Student: A helix-borne tryptophan stands out at this site on an ArsD family arsenic metallochaperone from Rhodocyclales. The binder is an antibody Fv, numbered sequentially along each chain.

Target: MEKSVKKIQVFDSAQPTGSGADAGNLAVFADDLAWVAQQGYVVERFNHGLQPLAFAGNPIVKRELDSAGEAALPLIVLNGELALSGRYPNRDELARWMNGAPVPASECCSGGRCC

Starting binder: VH: EVQLQQSGAELVKPGASVKLSCTASGFIFTGPRYHWVKQRPEQGLEWIGRINLGNGKTKYDPKFQGKATITADTSSNTAYLQLSSLTSEDTAVYYCARDFTMEYWGQGTTLTVSS VL: DIVLTQSQKFMSTSVGDRVSVTCKASQNIGDALAWYQQKPGQSPKALIYSASVRHSGVPDRFTGSGSGTDFTLTISNVQSEDLAEYFCQQYRNGIWTFGGGTKLEIK

Co-folded model of the target and the binder:
């Protein structure tokens, strides 16, 4: 029986500030990851330029790079499932994912009908 | 339980436009991509394009450039396909699919273009 | 465009048999290939990605193989519920294409 280890893996591009993130957004995300670690998660970060084998050895990451190349990065993998591609999450997203809540929909949605 | 619920069948006249919708529920993660796929009777499947929910970027098969516009509303987990300048060649079933390798599919929306 | 050719449009088999559906790409796509099953009157269902990796919940009797240009979906111990059309699909270059499909009939 698989033992569940609470883990978040972040697969960064080689130059995270190059396309889609600035230094402020990266600093906020680093703070949010520290908060995730305080919630009991193991936090792993990989850089495509520094740890290419970590990317190639992960079937989910490899699939995304095959499809979209560097534009797929950053990739966020939560408990072995791909949570987000192409941007960093905010803290509300991280909190929601860690609690296992579904992605919010309209309060009145049921069976595919929405208000 | 995860679902992709598509909007209902459409009967429209040539030259008009139509906007189809696909609403996701039951997913923990936002998901990185919605895809739209066309299937005509006795025809195969044709990938129209996708939108990455993480960053809003789209990609289209060149055959659908100018015909199709894909948008999304991440707050309601809804993707849209707008088809313009409709002709009889646009009569088809349109599927939405979600996630990285189209792991989840909607029920399909039948579009009939008839004068 | 990368063209995917499924040379057999129709195949017939019996419950318990082993059948192979082939797909040929017009250029090298590595292992960036997926397989889908579409039962009559239903939406497509994803079976395999990366040429050989089964999606969760897909029975072990479905196996994918190949790389480069030649790919095979093998169904061992065919069951009556395997009656469907099978499509290959490539995702190598950002513009995705499907094969023409192979209809599997069960005797």
């Amino acid at each position: 029986m698989e033992k569940s280890v609470k883990k978040i893996q972040v697969f960064d591009s080689a130059q995270p500030t190059g396309s889609g993130a600035d230094a402020g957004n990266l600093a906020v995300f680093a703070d949010d990851l520290a908060w995730v670690a305080q919630q009991g998660y193991v936090v792993e970060r990989f850089n495509h330029g520094l740890q290419p084998l970590a990317f190639a050895g992960n079937p989910i990451v490899k699939r995304e790079l095959d499809s979209a190349g560097e534009a797929a990065l950053p990739l966020i993998v939560l408990n072995g499932e791909l949570a987000l591609s192409g941007r960093y999450p905010n803290r509300d997203e991280l909190a929601r994912w860690m609690n296992g809540a579904p992605v919010p929909a309209s309060e009145c949605c049921s069976g595919g009908r929405c208000c | 339980e995860v679902q992709l619920q598509q909007s209902g069948a459409e009967l429209v006249k040539p030259g008009a436009s139509v906007k189809l919708s696909c609403t996701a529920s039951g997913f923990i993660f936002t998901g990185p991509r919605y895809h739209w796929v066309k299937q005509r009777p006795e025809q195969g499947l044709e990938w129209i394009g996708r939108i990455n929910l993480g960053n809003g970027k789209t990609k289209y098969d060149p055959k659908f450039q100018g015909k199709a516009t894909i948008t999304a509303d991440t707050s309601s987990n809804t993707a849209y396909l707008q088809l313009s300048s409709l002709t009889s060649e646009d009569t088809a079933v349109y599927y939405c699919a979600r996630d990285f390798t189209m792991e989840y599919w909607g029920q399909g929306t039948t579009l009939t273009v008839s004068s | 465009d990368i063209v995917l050719t499924q040379s057999q449009k129709f195949m017939s088999t019996s419950v318990g048999d082993r059948v192979s559906v082939t797909c040929k790409a017009s250029q090298n796509i590595g292992d960036a290939l997926a397989w889908y099953q579409q039962k009559p009157g239903q939406s497509p269902k994803a079976l395999i990605y990366s040429a050989s990796v089964r999606h969760s919940g897909v029975p072990d009797r479905f196996t994918g193989s190949g790389s480069g240009t030649d790919f095979t979906l093998t169904i061992s111990n065919v069951q009556s519920e395997d009656l469907a059309e099978y499509f290959c699909q490539q995702y190598r270059n950002g513009i995705w294409t499907f094969g023409g499909g192979t209809k599997l009939e069960i005797k």

Tutor: Every structure and outcome here is computed, with no experimental check.

Student: What happens with heavy F29→L, R33→Y and G54→D?

Tutor: The modelled interaction gets far weaker, with no reliable pose. Originally, heavy F29 nestles among target L78, E81, A83 and W97, heavy R33 pairs with target E64, and heavy G54's backbone bonds to target R87. Disturbing any of these could be responsible.

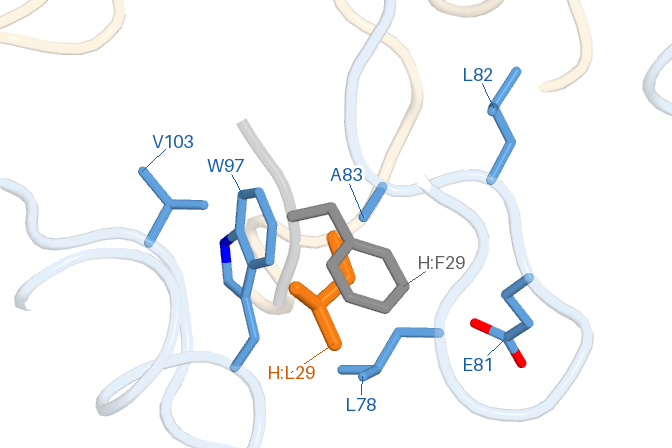
Heavy F29→L, overlaid on the starting pose near target L78, A83 and W97, with the old side chain gray, the new orange and the target blue. Only one of the repeated predictions is pictured each time, with dashes for its possible hydrogen bonds; some don't hold up in repeat predictions, and the text doesn't count them.

Student: And heavy F27→Y, F29→N and F100→R with light G94→E?

Tutor: That variant is far inferior by the score, and its placement is uncertain. Polar asparagine probably suits heavy F29's greasy pocket poorly, while arginine would bring positive charge where heavy F100 lay against target R63, E64 and L82.

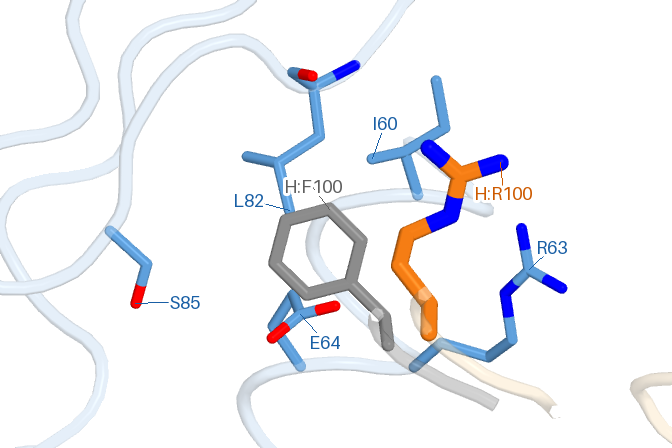
Heavy F100→R near target R63, E64 and L82.

Student: What about heavy I28→P, Y34→F and E103→D with light V53→T?

Tutor: The predicted interaction weakens. Only heavy 28, in CDR-H1, touches the target steadily: proline keeps target W97 but loses G100. Heavy F27's backbone bond to target V103 also goes, perhaps because proline constrains the loop.

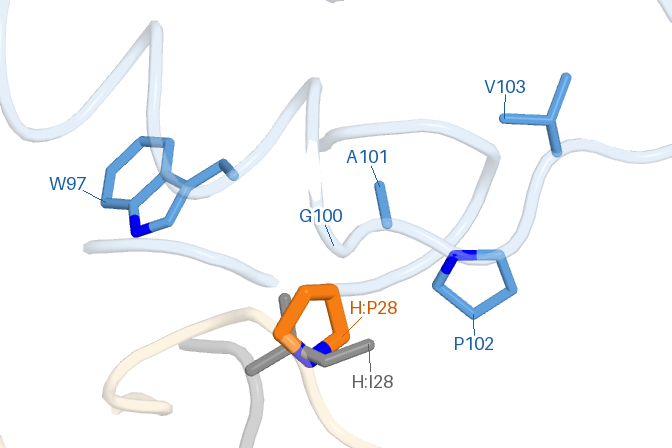
Heavy I28→P beside target W97, G100 and V103.

Student: Heavy F27→Y and N55→H with light Y91→T and G94→Q?

Tutor: Far inferior by the score, without a dependable pose. Threonine removes the light Y91 ring that rested on target R63, and glutamine adds bulk near target S67, but no single cause can be separated.

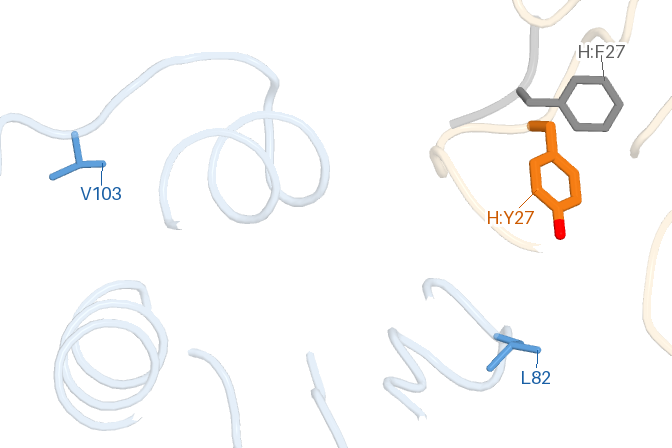
Heavy F27→Y near target L82 and V103.

Student: How do heavy I28→L and R33→Q fare with light S50→Y and Y91→E?

Tutor: The modelled interaction gets weaker. Heavy L28's backbone bonds to target R96, light Y50 bonds to target R63 and D66, and light E91 pairs with target R63. However, neutral heavy Q33 gives up the salt bridge to target E64, which may outweigh those gains.

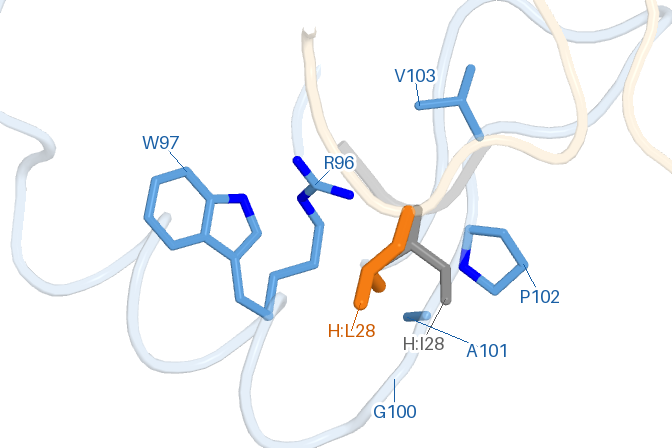
Heavy I28→L near target R96, G100 and A101.

Student: Suppose we take heavy F100→Y and T101→Q with light A32→H?

Tutor: The result is inferior by the score. Both CDR-H3 positions leave target R63, with heavy Y100 retaining only target L82 and heavy Q101 meeting target I60. Light H32 bonds to target D66, but light R92's salt bridge there disappears.

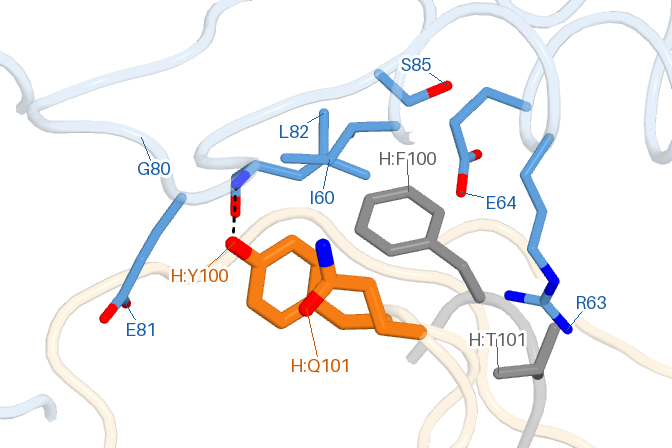
Heavy F100→Y and T101→Q among target I60, R63 and L82.

Student: And heavy F29→M and G54→Y with light A32→H?

Tutor: Predicted binding becomes much weaker, and no pose is trustworthy. Flexible methionine may fill the target W97 pocket less well than a flat ring, or tyrosine may crowd target R87 where glycine fitted.

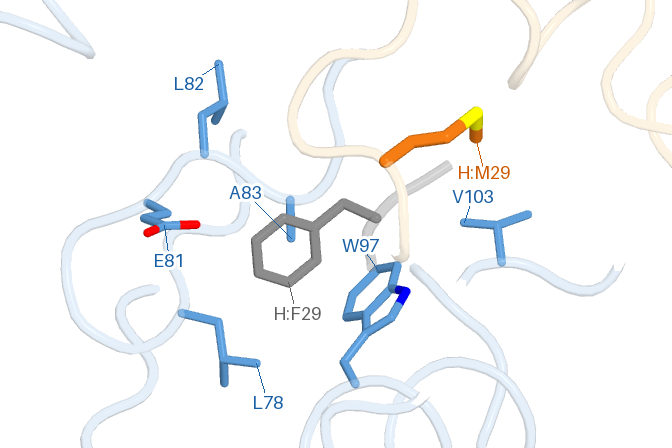
Heavy F29→M, overlaid on the starting pose near target L78, A83 and W97.

Student: What of heavy L53→M and T101→S with light W96→F?

Tutor: The modelled interaction gets stronger, making this the incumbent. Light F96 settles against target S67, which tryptophan only grazed, while heavy S101 eases off target R63 and heavy M53 makes no lasting contact. Heavy R33 and N52 gain hydrogen bonds to target S85, so smaller side chains may allow closer seating.

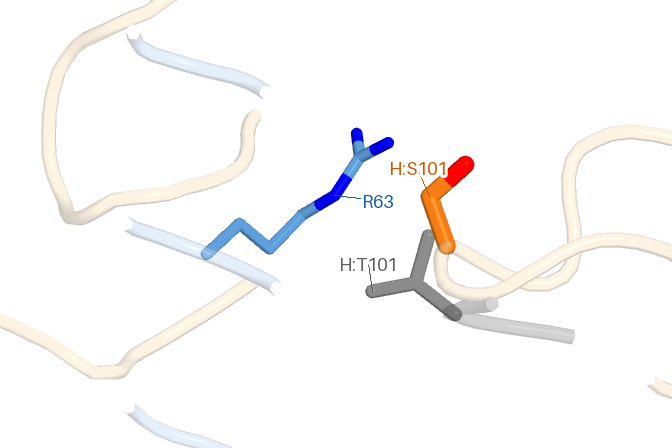
Heavy T101→S beside target R63.

Student: From there, heavy Y34→F, D99→I and M102→Y?

Tutor: About level by the score, so the incumbent stays. Heavy F34 remains out of contact, and heavy I99 and Y102 merely brush target R63 and E81 respectively. New bonds elsewhere, including heavy R50's to the backbone of target S67, bring no clear benefit.

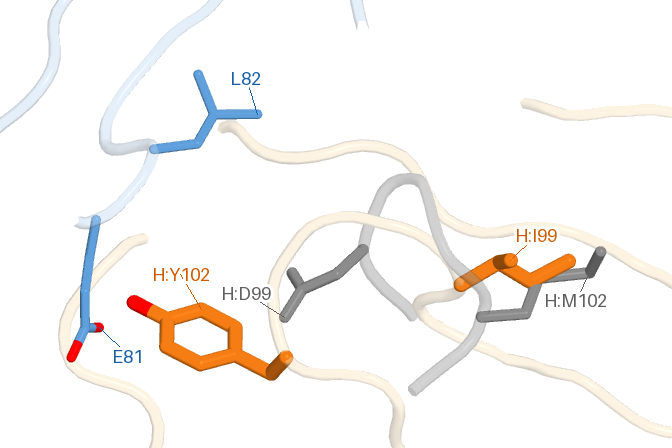
Heavy D99→I and M102→Y, overlaid near target E81 and L82.

Student: And heavy D99→I and M102→Y with heavy K57→E?

Tutor: Superior by the score, so all are carried forward. Heavy Y102 now lies against target E81, heavy G31 bonds backbone to backbone with target A83, and heavy R50 again reaches target S67. Heavy I99 lacks steady contact and E57 only skims target A71, so why this combination differs is unclear.

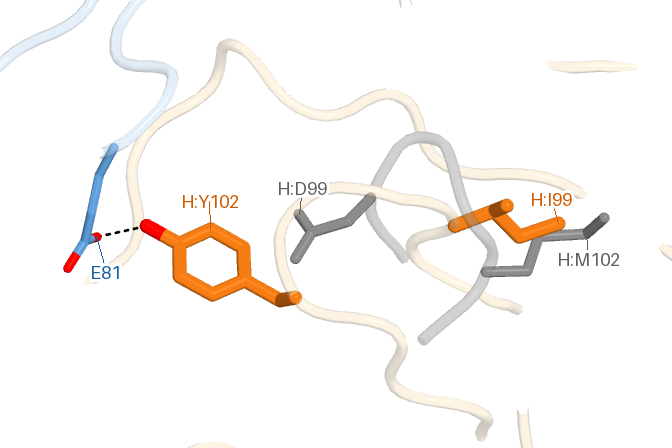
Heavy M102→Y and D99→I, overlaid near target E81.

Student: What follows from heavy F29→L with light S50→D and Y91→F?

Tutor: A weaker modelled interaction. Leucine stays in the pocket but misses target L82, which heavy F29 reaches in the incumbent. Light D50 meets target R63, yet light F91, lacking the hydroxyl, loses target S67, as do light F96 and heavy R50.

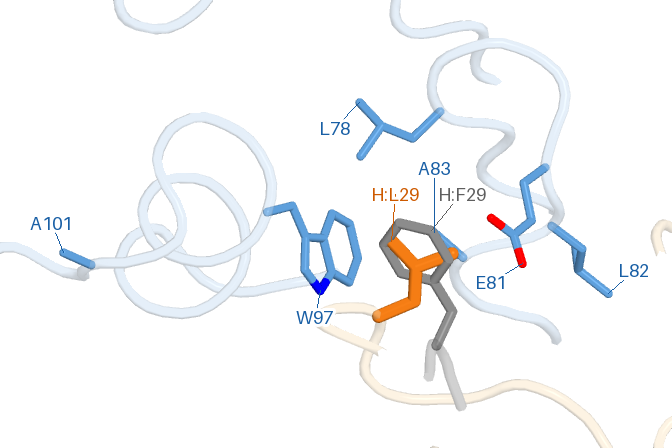
Heavy F29→L among target L78, L82 and W97.

Student: And heavy F29→L, R50→N and Y102→M?

Tutor: This variant is inferior by the score. Heavy L29 loses target L78 and L82, and the shorter heavy N50 cannot reach target S67 or A68. Heavy M102 still touches target E81, suggesting that the other substitutions matter more.

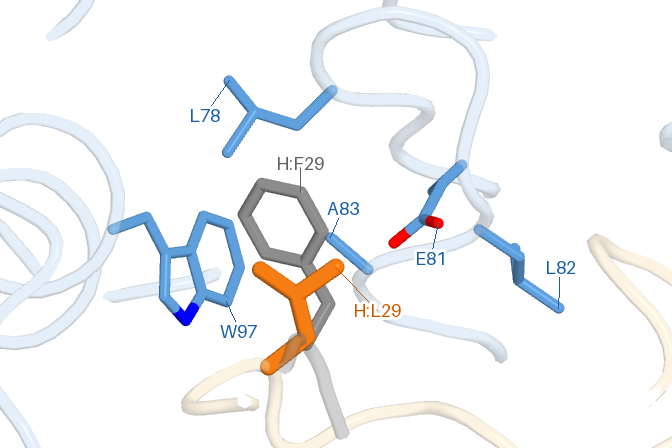
Heavy F29→L, overlaid near target L78, L82 and W97.

Student: How about heavy E57→K and F100→L with light A32→S and H55→A?

Tutor: The modelled interaction strengthens, giving a new incumbent. Heavy L100 bonds to target R63 through its backbone, where phenylalanine simply leaned on it. Heavy S101 gains target E64 and L82, and heavy I28 bonds to target R96. The other substitutions loosen contacts, so CDR-H3 repositioning is a plausible explanation. Restoring heavy K57 suggests glutamate there was dispensable.

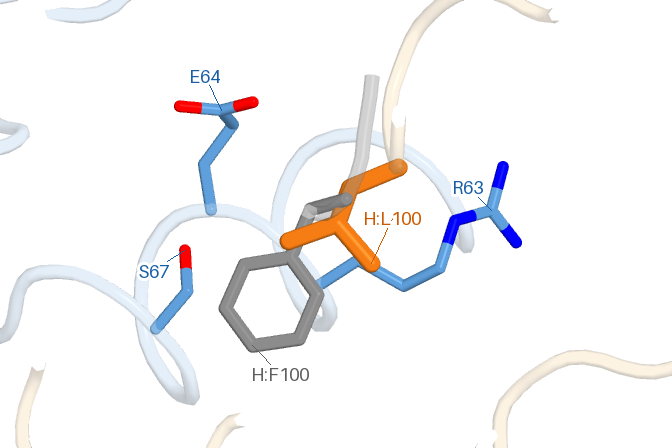
Heavy F100→L beside target R63 and E64.

Student: Then light S32→D, R92→S and F96→N?

Tutor: Predicted binding weakens. Light D32 pairs with target K62 but also sits against the like-charged D66, while light S92 removes a nearby positive charge. Light N96 scarcely reaches target S67, which the ring covered.

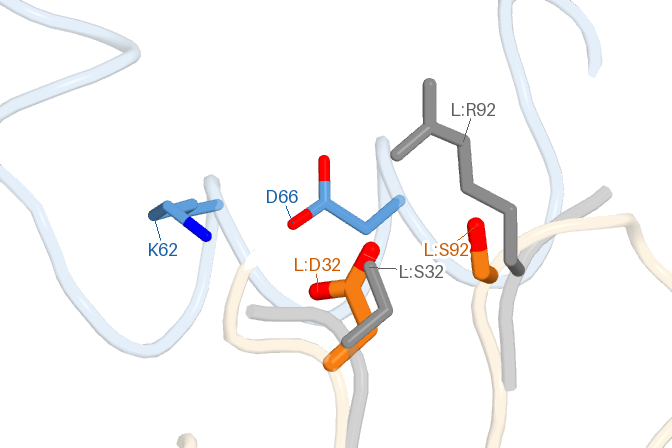
Light S32→D and R92→S near target K62 and D66.

Student: And heavy G54→M and Y102→W with light Y49→T?

Tutor: Far inferior by the score. Heavy M54 touches target G86 and R87 but loses glycine's backbone bond. Heavy W102 spreads along target L82 to S85, and light T49 adds a bond to target R63. Yet the binder shifts, losing its bonds to target R96 and the heavy R50 link to target S67, so the added bulk probably displaces it.

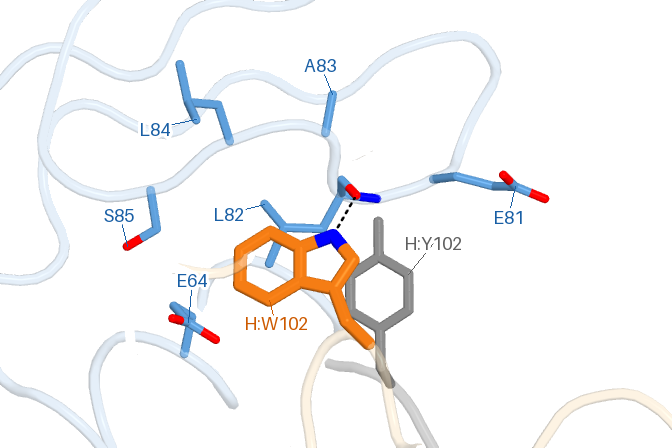
Heavy Y102→W along target L82, A83, L84 and S85.

Student: What about heavy S101→V and Y102→L with light F96→W?

Tutor: The modelled interaction gets far weaker. Without hydroxyls, heavy V101 and L102 lose the hydrogen bonds to target E64 and L82's backbone respectively, and valine meets target I60 instead. Light W96 leaves target S67, and the pose moves.

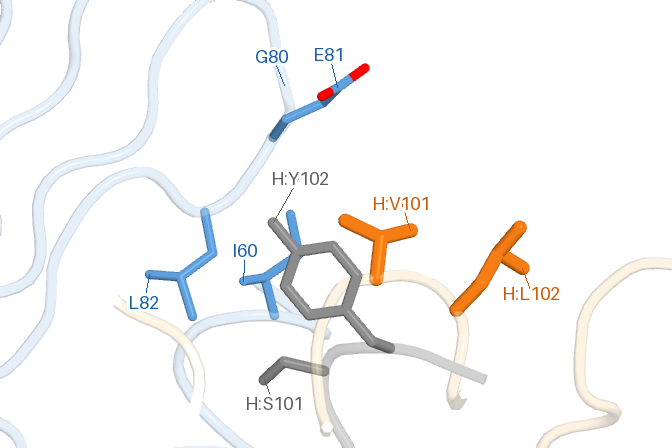
Heavy S101→V and Y102→L, overlaid near target I60, E81 and L82.

Student: Which design is best overall?

Tutor: The incumbent, which carries heavy L53→M, D99→I, F100→L, T101→S and M102→Y with light A32→S, H55→A and W96→F. It is far superior to the start by the score, with a confidently predicted interface.

Final sequence: VH: EVQLQQSGAELVKPGASVKLSCTASGFIFTGPRYHWVKQRPEQGLEWIGRINMGNGKTKYDPKFQGKATITADTSSNTAYLQLSSLTSEDTAVYYCARILSYEYWGQGTTLTVSS VL: DIVLTQSQKFMSTSVGDRVSVTCKASQNIGDSLAWYQQKPGQSPKALIYSASVRASGVPDRFTGSGSGTDFTLTISNVQSEDLAEYFCQQYRNGIFTFGGGTKLEIK

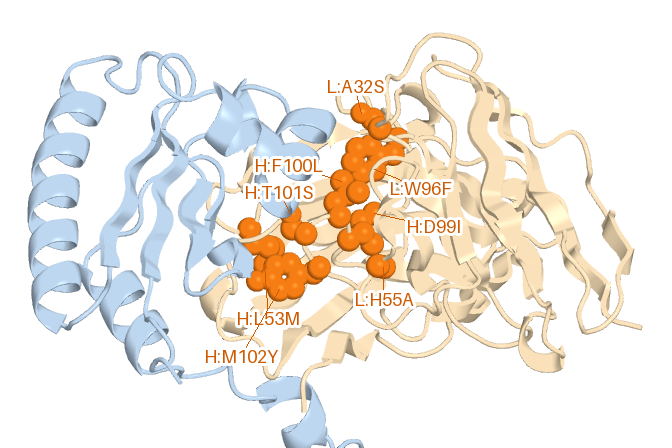
The final complex, with the target pale blue, the binder pale orange and substituted side chains as orange spheres.

Student: So what does this target want?

Tutor: Substitutions came in groups, so each preference is an inference. The predictions favor hydrophobic heavy I28 and aromatic F29 around target W97, positive heavy R33 against target E64, long heavy R50 reaching target S67, and glycine at heavy 54 beside target R87. In CDR-H3, they favor leucine at heavy 100, a small hydroxyl at 101 and tyrosine at 102, bonding to target R63, E64 and L82 respectively. Light Y49, Y91 and F96 supply rings along the helix from target R63 to S67.

They disfavor giving up the ring at heavy 29, enlarging heavy 54, stripping the CDR-H3 hydroxyls and adding negative charge beside target D66. Extra contacts that shift the whole pose are best avoided too.